# Reshaping a minibinder for a ClpX-type ZB domain

The binder covered a surface of strands, loops and one helical stretch on a ClpX-type ZB domain-containing protein from Planctomycetota. This surface offered hydrophobic side chains, exposed backbone groups and charges of both signs.

Target sequence: MAPMQRNENGQVVISCDFCGTDWDQVRPMIEGHRGSVICLDCVKQAIADESAPPSQYSCTMCIRDQLPTKLKQWEPSPRPPAANPTAIICHDCLQQASQAFHRDNDVPWSKPQ

Starting 72-residue minibinder: QNYLPENDIGELRRALRRVLRRRGEKDVTLNKIQKLFEKYYDLFREALKKRGGKLRSSKDAEEIVEEVLKLV

Predicted complex (target, then binder):
Amino acid sequence: MAPMQRNENGQVVISCDFCGTDWDQVRPMIEGHRGSVICLDCVKQAIADESAPPSQYSCTMCIRDQLPTKLKQWEPSPRPPAANPTAIICHDCLQQASQAFHRDNDVPWSKPQ
Amino acid sequence: QNYLPENDIGELRRALRRVLRRRGEKDVTLNKIQKLFEKYYDLFREALKKRGGKLRSSKDAEEIVEEVLKLV
Repeated sequence: MAPMQRNENGQVVISCDFCGTDWDQVRPMIEGHRGSVICLDCVKQAIADESAPPSQYSCTMCIRDQLPTKLKQWEPSPRPPAANPTAIICHDCLQQASQAFHRDNDVPWSKPQ
Repeated sequence: QNYLPENDIGELRRALRRVLRRRGEKDVTLNKIQKLFEKYYDLFREALKKRGGKLRSSKDAEEIVEEVLKLV
């Protein structure tokens, strides 16, 4: 079960792993592996703030473990209480999510260079 | 018309994303997947009905998606 996609009384609730905001079917979001989700607002923050982590890490979006410190990552800082407490997105997944939002004609956003 | 159960909607939407990714439509937003699902909702509902009205597995969901996509 993905931590941010859950059944509540027969209803599927989808929330961004990185900010905890519920998907209202309007705000743009991207799904990764095992039901992981990142919203556009978090992608924007991640593009601005991604950095080399101090140690190997696991990416929430692609579920790869032991990712090298040369692969930039982002996690929310401060982490909202409603967010997935371990959510980290690697640069590869961030680029893929950025491209998906960029290609979507209904999303008023363009990927930075 | 009868509505699909919420759990089945979720499973079918996820299956739709997986099938589209295998067909080369990777990096598609949840919003696009939802719009496509809503556009063909009646086809999904009828295909599920033909299988007894209940999803038994993610493979069932993917087969329904493949069936619907052949119709459109």

All structures and binding outcomes here were computed, with interfaces judged from predicted models rather than measured.

In the starting model, the binder's first helix lay along target Q5, G10, Q11, E31 and G32. The following loop reached the target helix carrying A100 and R103, and the second helix began against target W23 and M29. Each step changed the template, meaning the best design up to that point, and was compared with it.

## Step 1: D27->G

For the D27->G variant, we expected binding to be stronger than the template's. In the binder's loop, D27 had packed against target A100 and formed a salt bridge with R103, whereas glycine only grazed target I30 and A100. The contacts did not explain the gain, although glycine may have let the loop bend more comfortably. This became the template.

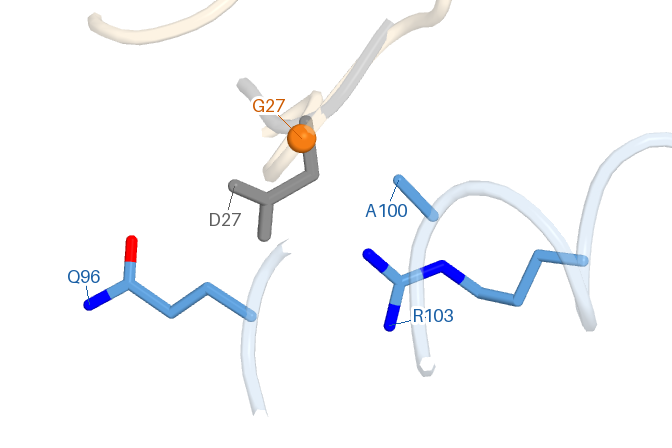
D27->G near target Q96, A100 and R103, with the old side chain gray, the new one orange and target residues blue. In every panel, a dashed line is a polar contact in that particular model; the discussion ignores those that don't recur across predictions.

## Step 2: I9->T

With I9->T, the binder was predicted to hold the target about as tightly as before. Neither side chain made lasting target contact from this position in the first helix, which probably explained the tolerance. The template kept I9.

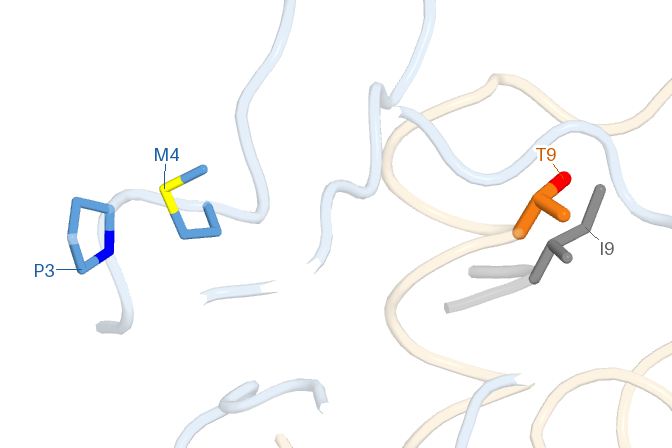
I9->T with target P3 and M4.

## Step 3: N31->E

The prediction was that N31->E greatly weakened binding, and no reliable pose emerged. Early in the binder's second helix, N31 had rested on target W23 and hydrogen-bonded to the backbone of Q25, V26, R27 and M29. An asparagine amide both donates and accepts hydrogen bonds. Glutamate, longer and unable to donate when charged, probably could not satisfy that site. N31 stayed.

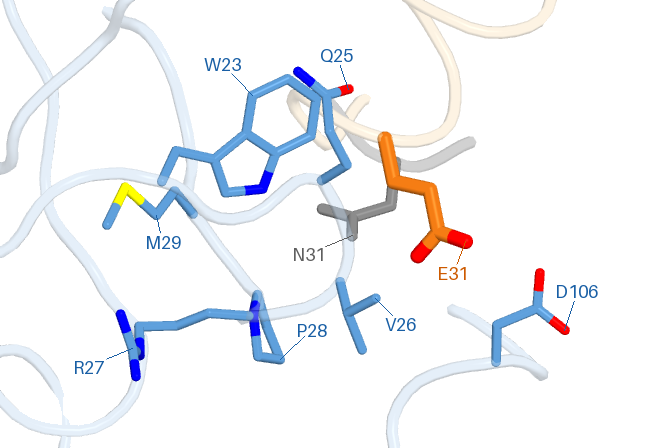
N31->E beside target W23 and the Q25 to M29 segment.

## Step 4: Y3->H/K26->P/K35->R

For modelled binding, Y3->H/K26->P/K35->R was inconsequential. Binder loop position 3 had no persistent target contact either way, and proline removed K26's faint touch on target R103. In the second helix, R35 kept the lysine's salt bridge to target D106, packed against it and added a bridge to D104. The extra pairing brought no net benefit in this combination, and the template was retained.

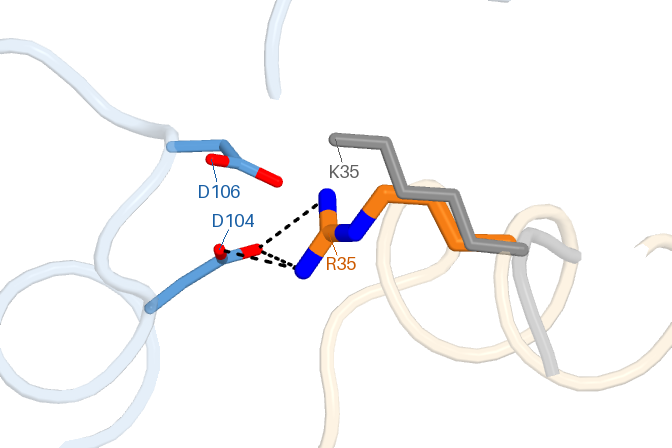
K35->R with target D104 and D106.

## Step 5: R13->K/V28->A/E38->Q

Following R13->K/V28->A/E38->Q, the binder was predicted to bind more weakly, and its placement was uncertain. R13, in the binder's first helix, had formed a salt bridge with target E31. Loop residue V28 had brushed target I30 and A100, and second-helix E38 had brushed Q25. Losing arginine's broad charged group or valine's bulk might have mattered, but the effects could not be separated. None was kept.

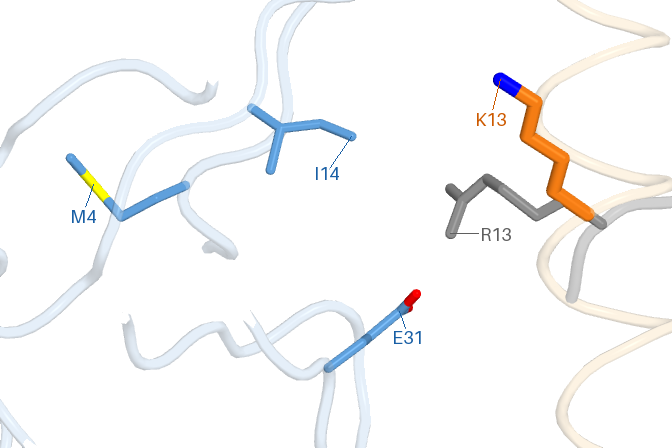
R13->K with target M4, I14 and E31.

## Step 6: L16->M/K26->E/V28->L

Carrying L16->M/K26->E/V28->L, the binder was expected to bind better than the template. Loop residue K26 had scarcely met target R103, while E26 packed against it and formed a salt bridge. Replacing like charges with opposite ones was a plausible source of the gain, though this step did not isolate it.

Binder L28 touched target I30 and A100 as lightly as valine had, and first-helix position 16 remained out of steady contact. Elsewhere, binder E6 gained packing on target V12, and binder L30 lost it on V37. All three changes entered the template.

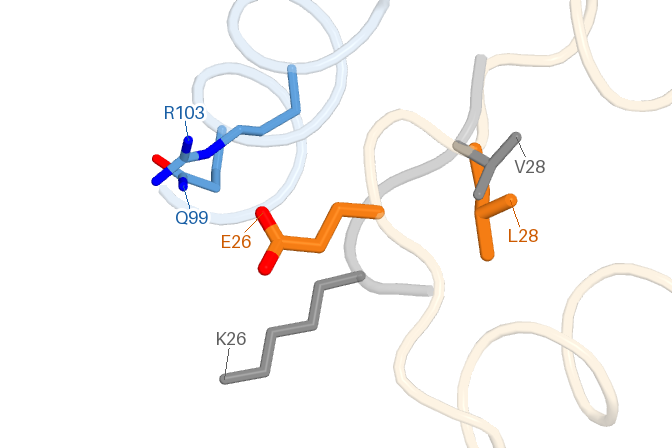
K26->E/V28->L near target Q99 and R103, with the old binder laid onto the new pose.

## Step 7: R17->N/N31->K/K35->M

For the R17->N/N31->K/K35->M variant, we expected weaker binding than the template's. Binder K31 lost the asparagine's backbone hydrogen bonds and only skimmed target W23 and Q25. Uncharged M35 gave up the bridge to target D106, while position 17 remained marginal near target E31.

Binder R14 traded its bridge with target E31 for a hydrogen bond to Q5. Binder R21 reached the target E31 backbone, and binder K32 packed on D104. These additions apparently could not offset the losses, and the variant was dropped.

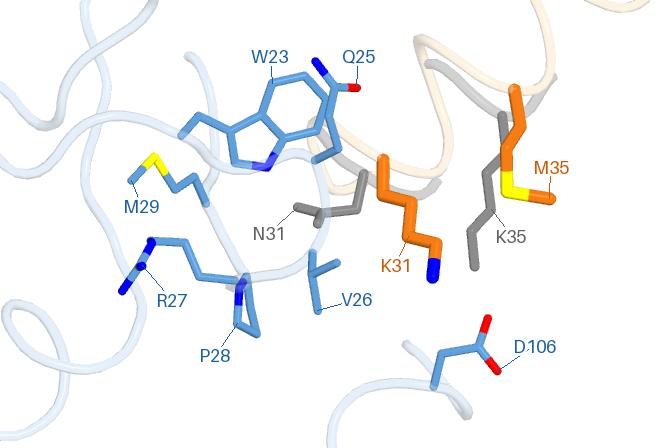
N31->K/K35->M with target W23, Q25 to M29, and D106.

## Step 8: L4->I

With L4->I, the binder was predicted to grip the target more tightly. Neither residue made sustained target contact from the binder's opening loop, so the contacts offered no explanation. I4 joined the template.

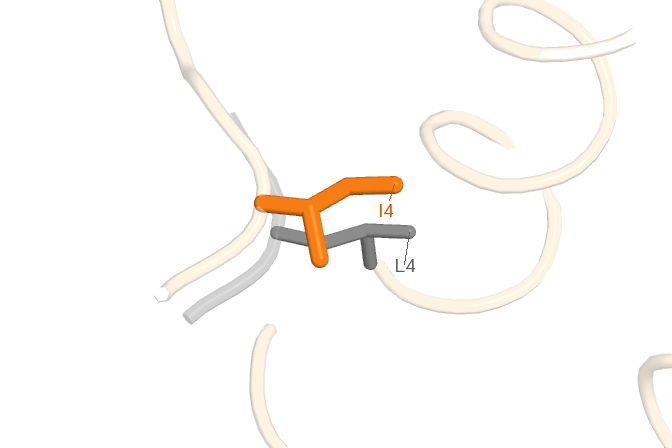
L4->I, with no target residue close enough to be drawn.

## Step 9: E6->T/R14->I/L30->P

The prediction was that E6->T/R14->I/L30->P severely weakened binding, leaving no trustworthy pose. In the binder's first helix, E6 had packed on target V12, and R14 had bridged to E31. Binder L30 had nestled among target I14, W23, M29 and E31, with a backbone-to-backbone hydrogen bond to M29. Proline lacks a backbone NH and leucine's reach, making it a suspect, but the other changes could also have contributed. All were discarded.

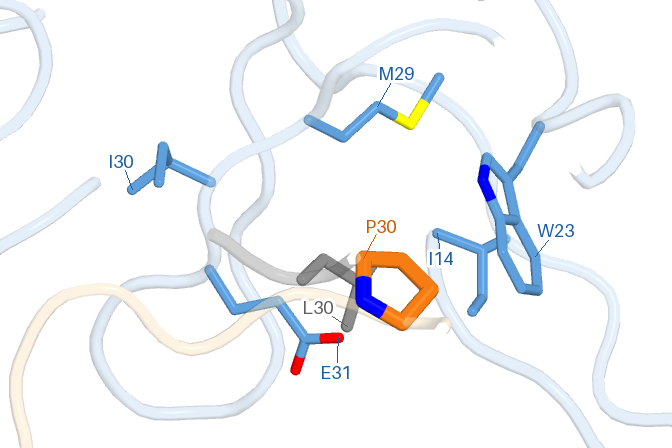
L30->P among target I14, W23, M29, I30 and E31.

## Step 10: R14->S

For predicted binding, R14->S was very harmful. Binder R14 had both packed against target E31 and paired with its charge, whereas the short, neutral serine hardly reached it. Binder R13 also lost its bridge to E31, and binder E6 its packing on V12. This suggested that R14 helped seat the whole first helix. It was retained.

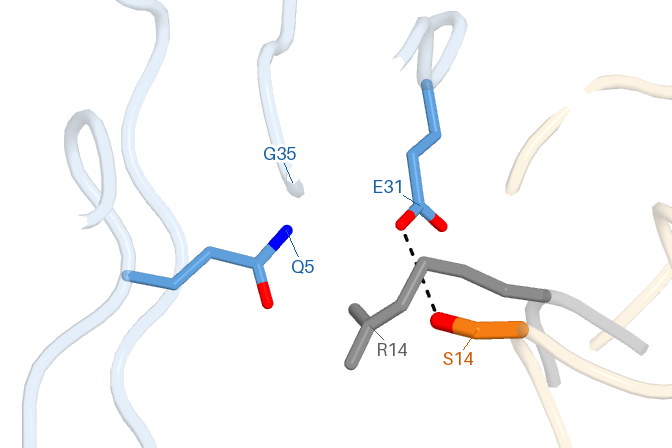
R14->S with target Q5, E31 and G35.

## Step 11: E38->L

Following E38->L, the binder was expected to bind about as strongly as before. The second-helix glutamate had only brushed target Q25, and leucine found no stable contact, so there was seemingly little to lose. The template kept E38.

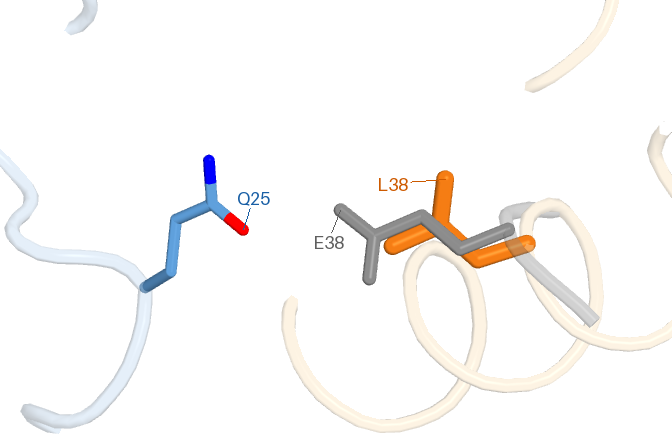
E38->L near target Q25.

## Step 12: E6->I/N7->E/R17->Q

Carrying E6->I/N7->E/R17->Q, the binder outperformed the template in predicted binding. All three changes lay in the first helix. I6 packed on target G10 as well as V12, a suitable setting for a nonpolar side chain. Q17 replaced arginine's glancing contact with a hydrogen bond to the target E31 backbone. Position 7 still made no regular contact, while binder R14 gained packing on target G35. No single change could be credited, and all three were carried forward.

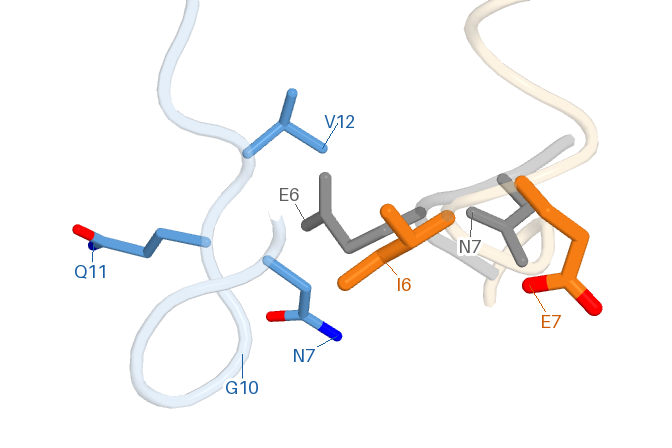
E6->I/N7->E with target N7, G10, Q11 and V12.

## Step 13: L28->M

For the L28->M variant, we expected much weaker binding than the template's. Binder L28 had lightly touched target I30 and A100, and methionine retained only the touch on I30. Binder Q17 also lost its hydrogen bond to the target E31 backbone. These small differences hardly explained so large a drop, though leucine may have helped shape the loop. L28 stayed.

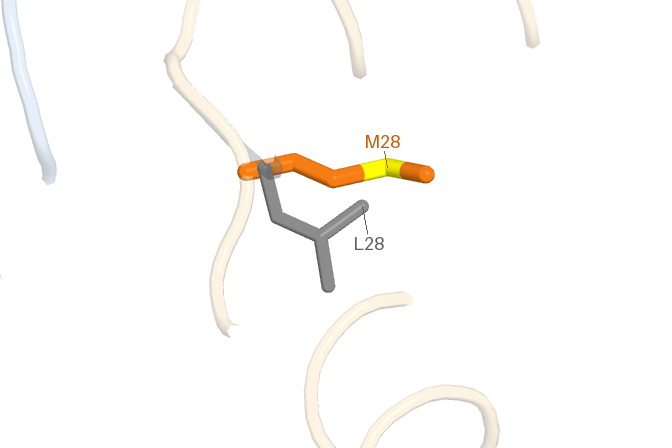
L28->M, with no target residue near enough to be shown.

## Step 14: E26->K

With E26->K, the binder was predicted to hold the target far more loosely. Lysine still packed on target R103, but the salt bridge was gone, as was binder R14's packing on target G35. This lone reversal showed that the template depended on E26, most likely for its negative charge. The glutamate remained.

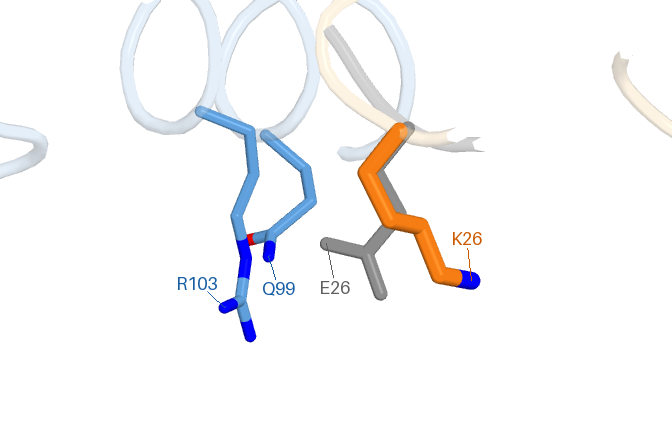
E26->K beside target Q99 and R103.

## Step 15: E26->K/G27->D/K54->S

The prediction was that E26->K/G27->D/K54->S sharply weakened binding. Binder K26 lost steady target contact. Where G27 had grazed target A100, R103 and D104, aspartate packed on A100 and R103 and bridged to the latter. Binder K32 gained packing on target D104, and loop position 54 stayed out of contact. A bridge from position 27 thus did not appear to substitute for one from 26, and the variant was set aside.

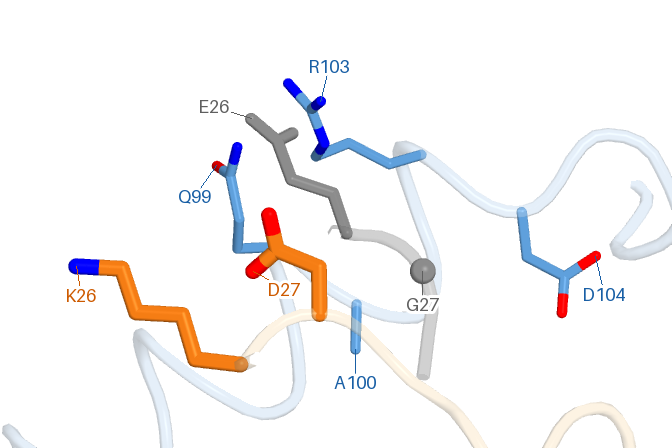
E26->K/G27->D with target Q99, A100, R103 and D104.

## Step 16: Q17->H/E26->Y/G27->T

For modelled binding, Q17->H/E26->Y/G27->T was harmful. Binder H17 lost the hydrogen bond to the target E31 backbone, and Y26 packed on target R103 without a salt bridge. Binder T27 packed on target I30 and A100 and hydrogen-bonded to Q96. Binder R14 also bonded to target Q5, and binder T29 reached A100. The new contacts seemingly mattered less than what was lost, so the template stood.

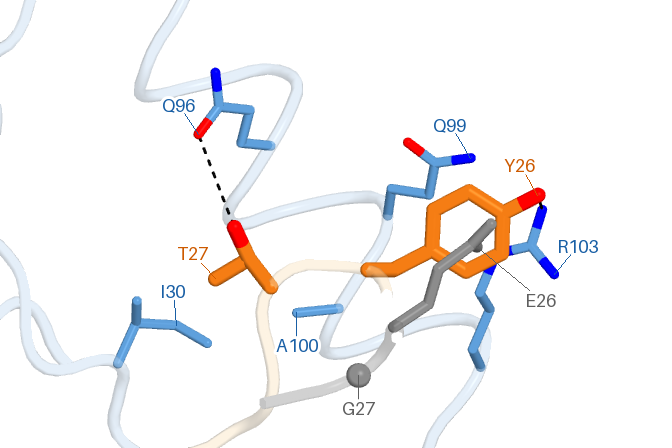
E26->Y/G27->T with target I30, Q96, Q99, A100 and R103, the old binder laid onto the new pose.

## Step 17: I6->E/E26->D/N31->F

Following I6->E/E26->D/N31->F, the binder was predicted to bind far more weakly, with no dependable pose. The changes put a charge where binder I6 had packed on target G10 and V12, shortened the acid facing target R103, and removed the amide that had bonded to the target backbone. Phenylalanine could not supply those hydrogen bonds, but its share of the loss was unknown. None was adopted.

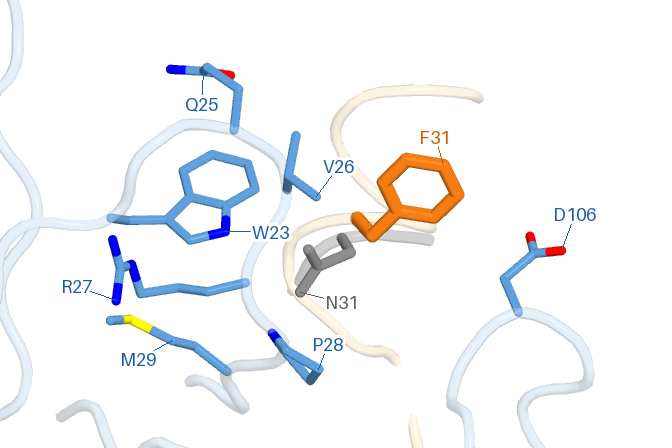
N31->F with target W23, Q25 to M29, and D106.

## The resulting design

The best design came from step 12 and carried L4->I/E6->I/N7->E/L16->M/R17->Q/K26->E/D27->G/V28->L. It was predicted to bind far better than the start, with a confidently modelled interface.

Final sequence: QNYIPIEDIGELRRAMQRVLRRRGEEGLTLNKIQKLFEKYYDLFREALKKRGGKLRSSKDAEEIVEEVLKLV

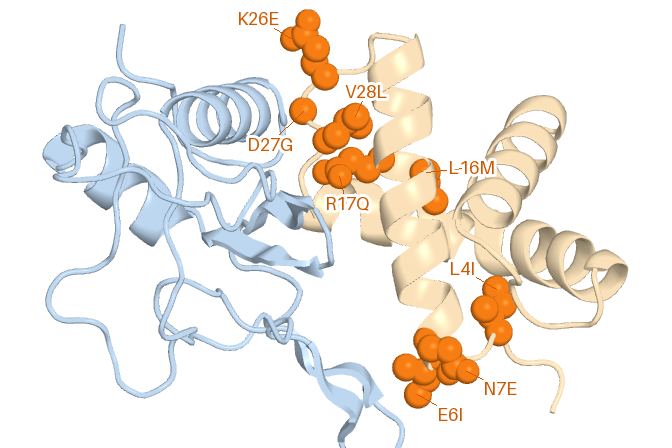
The whole final complex, with the target pale blue, the binder pale orange and side chains that differ from the start as orange spheres.

## What this target wants from a binder

The predictions favored a central anchor of binder T29, L30 and N31. The threonine packed on target I30 and F101 and hydrogen-bonded to D104, though it was never varied. The leucine supplied hydrophobic bulk against target I14, W23 and M29, and the asparagine's small amide engaged the target backbone. Every variant that replaced L30 or N31 fared worse.

Around that anchor, the models favored complementary charges: binder R13 and especially R14 against target E31, binder E26 against R103, and a basic residue at binder position 35 against D106. Binder I6 on target G10 and V12, and binder Q17 at the E31 backbone, were supported as part of a joint change. Binder G27, L28 and I4 were preferred despite making little or no contact.

The predictions argued against a short, neutral residue at binder position 14, lysine at 26, methionine at 28, and charged or bulky replacements at 31. They also gave no reason to pursue extra contacts at the expense of the anchor's hydrogen bonds or the E26 salt bridge.